# Designing a minibinder against a DUF1488 family protein

A glutamate on an exposed strand is the landmark of this site on a DUF1488 family protein from Rhodospirillales. The starting design, a 64-residue minibinder, pairs a strand with its backbone and reaches across the neighboring helix. Nothing here rests on binding measurements: every structure and effect is a prediction.

Target sequence: MSLQFLGETGVYLPQKDAIRITALTVGAHIGCLATRSALSAIGCSRDDPPRKLVDRFEQNRLLFEIAAMIKYRRSTNPNVSMLLISDEDLKTLEPTPRETTATLPASGAAPRKARRRPAHLR

Starting binder: MATFRFRIPEPPVLTQSGLRVVAYGVFTDEDGTEERYVIFPPDPDRPYVMREISEAELDALAAQ

Structure prediction before any mutation:
């Protein structure tokens, strides 16, 4: 019950206004489409040429792959052949940036960080 | 609302069996149910890219 991404460069589909990558499951190919709303959420403009859309998608590819894997795992349809990843799907993702002051250890014993003080403030 | 709060470790961390981990985190469903996941790099020889893990496994990753 997992997706295996092929790692190919995403392909812009003008007719769908989306970028497609392909994933495999047991015995099936699943098309994963980054829709226009998802591309806008990562900073794409409607005036961007397809090459710039693909470049921006590839810079954020891990987020799209994670969103697709979660959407697939939560799907109740065993015959799904296409996953549409929208801005709503991306909004469920809360990554921790490299320099964030918020920590992720949901299993940590100390929910409040004693190191809340901004380190770059001096 | 359902959320997945996760970290992309840099440098990458390893599972106890030595597998490289690209991301790990906690999915919280709308009813508050939590599921913990580790995400591996794509690998044509592996049947999975995302695996559910225990709280202890998540703690071990976060401690690295």
């Amino acid at each position: 019950m997992s997706l295996q991404f092929l790692g190919e460069t995403g392909v812009y589909l003008p007719q769908k206004d989306a970028i497609r990558i392909t994933a495999l499951t047991v015995g099936a190919h699943i098309g994963c489409l980054a829709t226009r709303s998802a591309l806008s959420a990562i900073g794409c403009s409607r005036d961007d040429p397809p090459r710039k859309l693909v470049d921006r998608f590839e810079q954020n590819r891990l987020l799209f792959e994670i969103a697709a894997m979660i959407k697939y795992r939560r799907s109740t349809n065993p015959n799904v052949s296409m996953l549409l990843i929208s801005d709503e799907d991306l909004k469920t993702l809360e990554p921790t940036p490299r320099e964030t002051t918020a920590t992720l250890p949901a299993s940590g014993a100390a929910p409040r960080k004693a190191r809340r003080r901004p380190a770059h403030l001096r | 609302m359902a959320t997945f709060r996760f970290r992309i470790p840099e440098p990458p961390v390893l599972t106890q069996s030595g597998l490289r981990v690209v991301a790990y985190g906690v999915f919280t469903d709308e009813d508050g149910t939590e599921e913990r996941y580790v995400i591996f790099p794509p690998d044509p020889d592996r049947p999975y890219v995302m695996r559910e893990i225990s709280e202890a496994e998540l703690d071990a990753l976060a401690a690295q």

Mutations are always in the binder, and each variant is compared with the parent sequence, the best design up to that point.

## Around the binder's sheet

Q: What does E10→Y + V26→L do?

A: The calculation has no real preference. Neither position had a steady contact. In a shifted pose, Y10 makes a hydrogen bond involving the backbone with target R98, and L26 rests against target L121 and R122. Contacts with target Q4 and M69 are lost elsewhere, perhaps offsetting these gains, and the parent sequence stays.

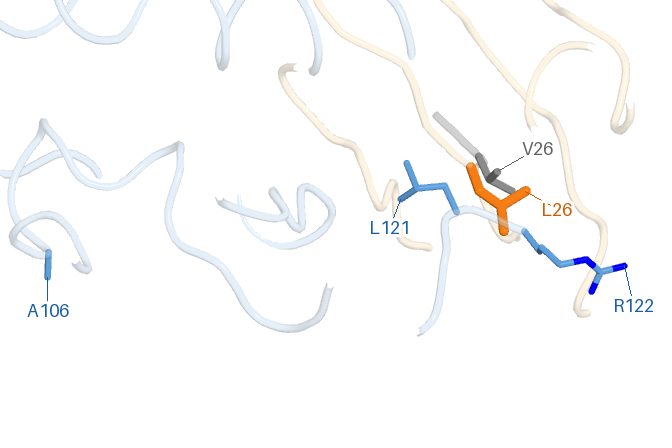
V26→L near target A106, L121 and R122, with the old side chain gray, the new one orange and target residues blue. Each close-up shows one of several predicted models, with close polar atoms joined by dashes; only those that persist from model to model count as bonds in the text.

Q: And V49→L?

A: It comes out about even and is not kept. Valine lies against target L3, Q4 and M69, whereas leucine meets target F5 as the pose moves. The longer side chain seems merely to exchange partners.

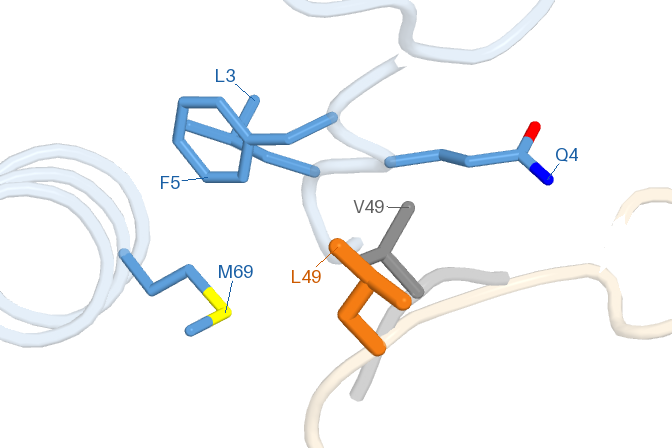
V49→L with target L3, Q4, F5 and M69.

## The paired strand and the target's helix

Q: How does F6→L + D59→R fare?

A: The calculation strongly disfavors it and finds no reliable pose. Binder F6 sits among target L63, I66, L93, E94 and P95 while its backbone pairs with E94 and T96. D59, on the binder's helix, has no steady partner. Losing the ring is the likelier cause, though the mutations are not separated.

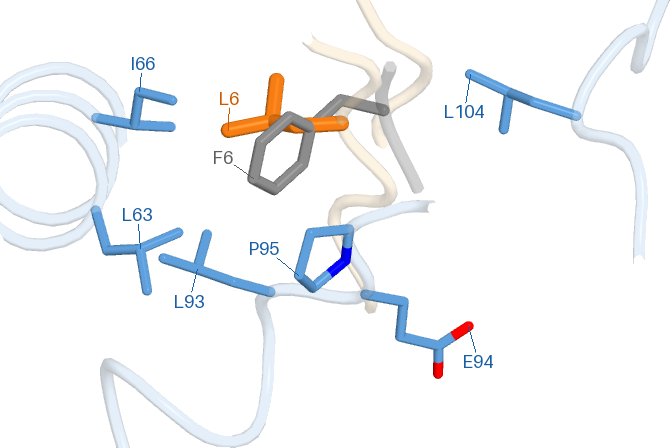
F6→L, laid onto the earlier pose, with target L63, I66, L93, E94, P95 and L104.

Q: What happens with F27→D?

A: This variant is heavily disfavored, and its placement is uncertain. The phenylalanine on the binder's third strand covers target I70 and R74. Aspartate could in principle pair with the arginine, but a charge beside the nonpolar isoleucine is probably costly.

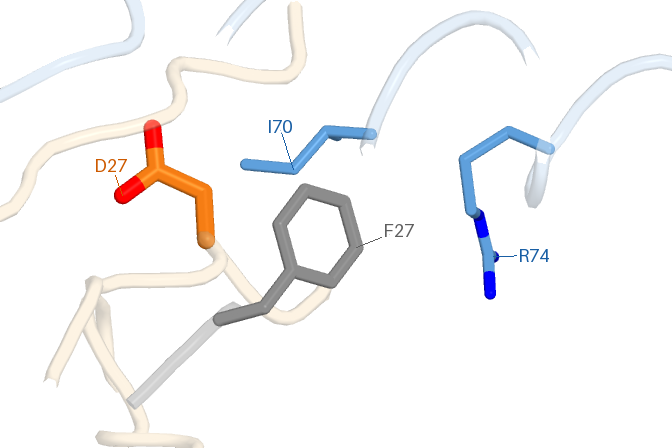
F27→D, laid onto the earlier pose, with target I70 and R74.

Q: What about F27→L?

A: Leucine is favored and enters the parent sequence. It only grazes target I70 and gives up R74, but the pose shifts and binder M1 reaches target T92. A smaller nonpolar side chain may let the sheet settle differently; its own contacts do not explain the gain.

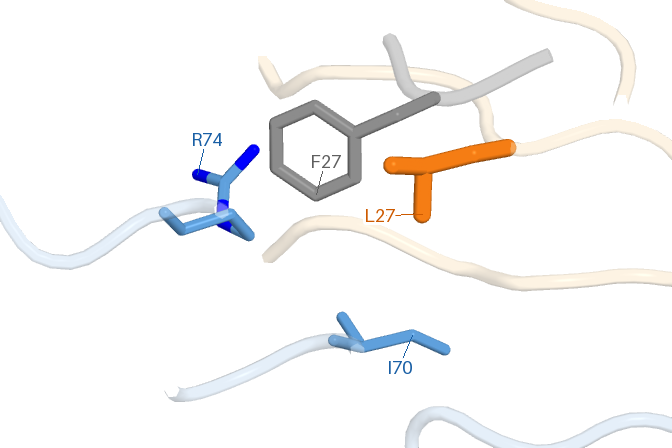
F27→L with target I70 and R74.

Q: What follows from R7→W + R36→K?

A: The pair is strongly disfavored, with no dependable pose. R7, on the paired strand, lies against target R98, while R36 has no steady target contact. Tryptophan may be too bulky here, but the lysine could also contribute.

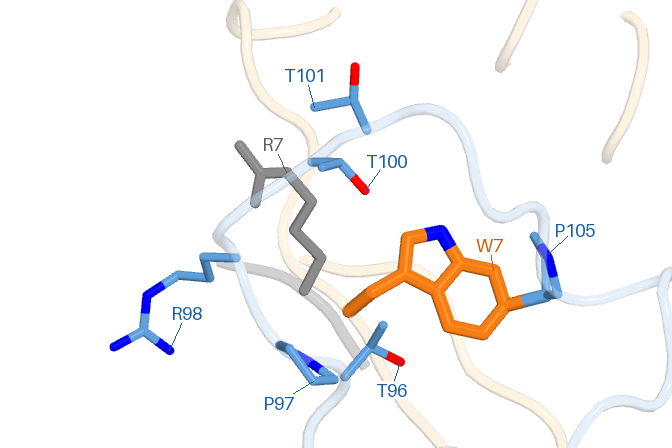
R7→W with target T96, P97, R98, T100, T101 and P105.

## The target's terminal segments

Q: What does Y48→T do in the binder's loop?

A: The calculation favors it, and it is carried forward. Tyrosine only brushes target S2 and L3, whereas threonine pairs backbone to backbone with target F5. Its small, branched side chain suits an extended backbone, which may help. In the shifted pose, binder L27 also settles onto target I70, and binder P47 meets target Q4 as D43 releases it.

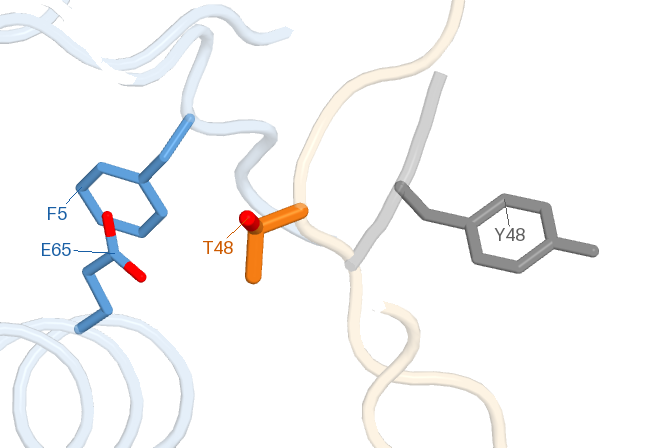
Y48→T with target F5 and E65, the old binder laid onto the new pose.

Q: How is R5→K + P42→K + A62→R received?

A: It is favored, and all three join the parent sequence. Binder K5 still lies against target E94 but lacks arginine's salt bridge. K42 reaches target L6, where proline had no steady contact, and position 62 remains unengaged. The added packing may help, but no single mutation can be credited.

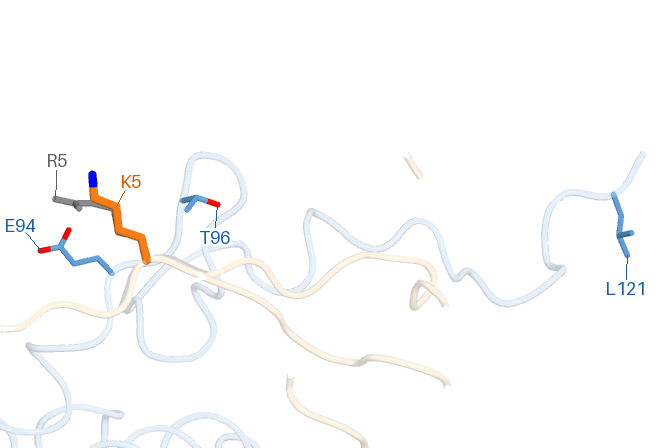
R5→K with target E94, T96 and L121.

Q: Where does R7→F + R62→A lead?

A: It gives a favored variant, which becomes the parent sequence. Binder R7 held a positive charge near target R98; phenylalanine instead packs against R98 and H120. The restored alanine meets target P118, unlike the arginine, and binder K5 gains a hydrogen bond to the backbone of target R122. Relieved repulsion and a better-seated target tail are both plausible reasons.

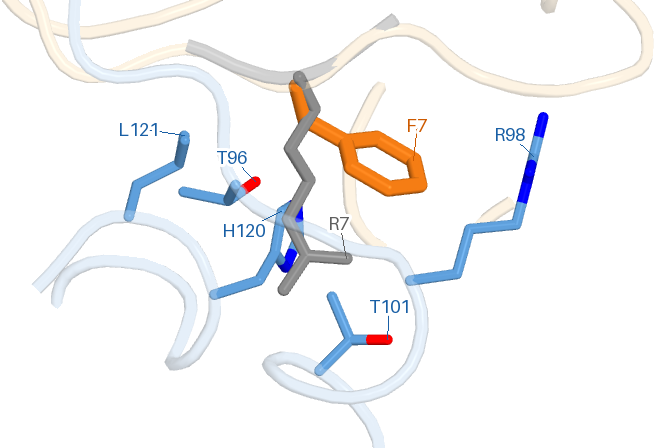
R7→F with target T96, R98, T101, H120 and L121, the old binder laid onto the new pose.

Q: What does L58→K do on the binder's helix?

A: The calculation disfavors it. Leucine rests on target P118 and L121, while lysine finds no lasting partner. Binder K5 also loses target R122, and F7 loses H120, suggesting that this nonpolar patch helps hold the tail in place.

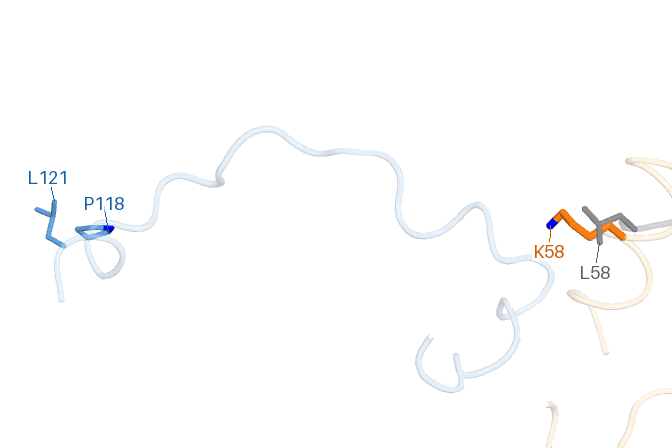
L58→K with target P118 and L121.

## Across the face of the sheet

Q: What comes of F6→L + F7→R + L27→R?

A: The combination is disfavored by a wide margin. The pose moves, and binder L6 touches target I66 and M69 without the strand pairing that F6 made. R7 loses target R98 and H120, and R27 loses I70. Both arginines put charge where nonpolar side chains had packed, but the blame cannot be divided.

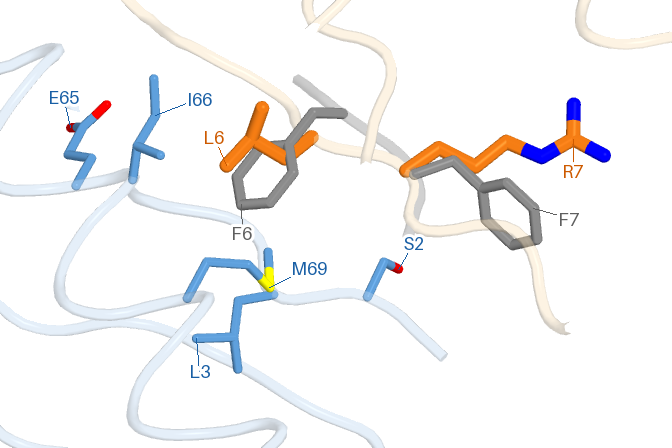
F6→L + F7→R with target S2, L3, E65, I66 and M69, the old binder laid onto the new pose.

Q: How about A2→L + E35→K?

A: It is neither favored nor disfavored, so the parent sequence stands. Leucine keeps alanine's contact with target R74 and adds T92, which binder M1 loses. The salt bridges from binder E35 and E52 to target R73 both disappear. They may be worth little, or the leucine may compensate.

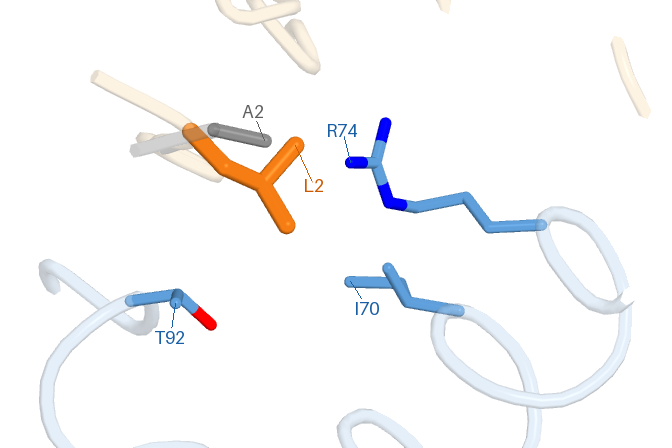
A2→L with target I70, R74 and T92.

Q: What is the effect of F7→L + Y24→S + E34→W?

A: It is sharply disfavored. In a changed pose, binder L7 trades target R98 and H120 for L104 and P105. S24 touches target P105, abandoning tyrosine's hydrogen bond to H120 and its packing on H120 and L121. W34 merely skims target R112, where glutamate had a salt bridge to R117. Together they appear to release the tail.

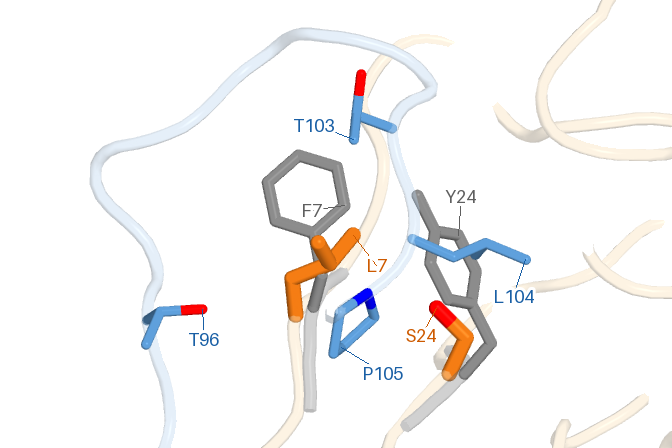
F7→L + Y24→S with target T96, T103, L104 and P105, the old binder laid onto the new pose.

Q: And M1→W + F7→Y?

A: This pair is disfavored. At the binder's tip, tryptophan keeps target T92 but loses K91. Y7 lies against target T96 and R98 instead of R98 and H120, and the hydrogen bonds to target H120 and R122 vanish. The added hydroxyl may disturb the tail, though it is not tested alone.

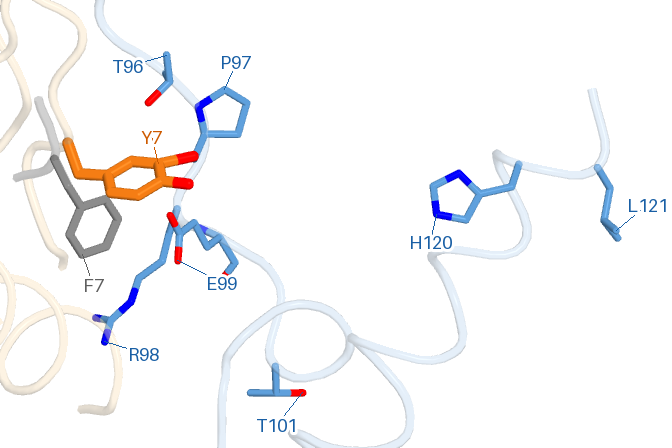
F7→Y with target T96, P97, R98, E99, T101, H120 and L121.

Q: What does F4→M + Y37→W bring?

A: The calculation strongly disfavors it. Binder M4 preserves the strand pairing and the contacts with target I70 and L93, but no longer reaches I66. W37, on the fourth strand, still lies on target R73 without tyrosine's hydrogen bond. Backbone pairing alone seems insufficient, and either loss could matter.

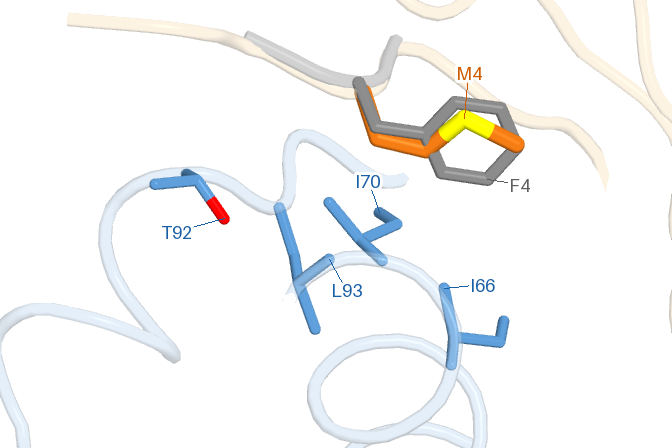
F4→M with target I66, I70, T92 and L93.

## The loop beside the target's N-terminus

Q: What happens with K42→L?

A: Leucine is heavily disfavored. It meets target Q4, whereas lysine lay against target L6. Despite gains in the nearby loop, binder V22 loses target L62 and K5 loses R122. The local contacts do not readily explain so large an effect.

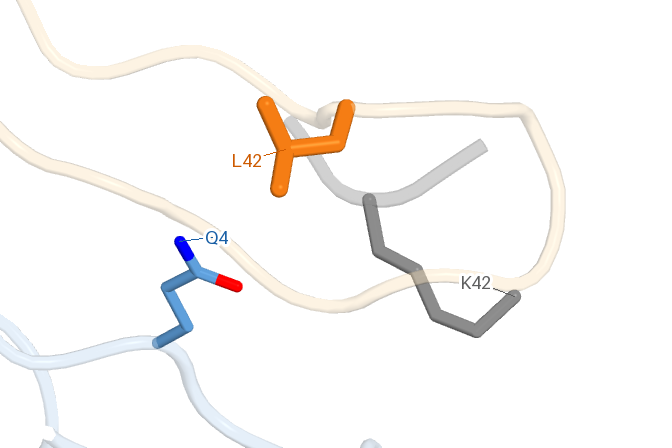
K42→L with target Q4, the old binder laid onto the new pose.

## What the target asks of a binder

The best design carries R5→K + R7→F + F27→L + P42→K + Y48→T. The calculation strongly favors it over the start and predicts its interface with confidence.

Final binder: MATFKFFIPEPPVLTQSGLRVVAYGVLTDEDGTEERYVIFPKDPDRPTVMREISEAELDALAAQ

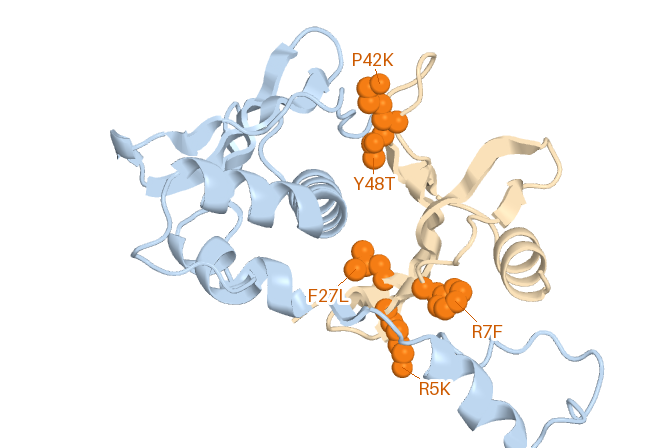
The final complex, with the target pale blue, the binder pale orange and side chains that differ from the start as orange spheres.

The predictions favor a binder strand paired with target T92, E94 and T96, with phenylalanines at binder positions 4 and 6 filling the nonpolar surface around target I66 and L93. Over target I70, they prefer leucine at binder position 27 to phenylalanine or aspartate. In the loop, they favor threonine over tyrosine at 48, and lysine over leucine at 42.

The target's tail is modelled against binder K5, F7, Y24, L58 and A62, and binder Y37 hydrogen-bonds to target R73. Of these, only L58 is tested alone, so the others are less certain. The calculation argues against charge at binder positions 27 and 58 and, more tentatively, against positive charge facing target R98 or smaller replacements for the aromatic side chains.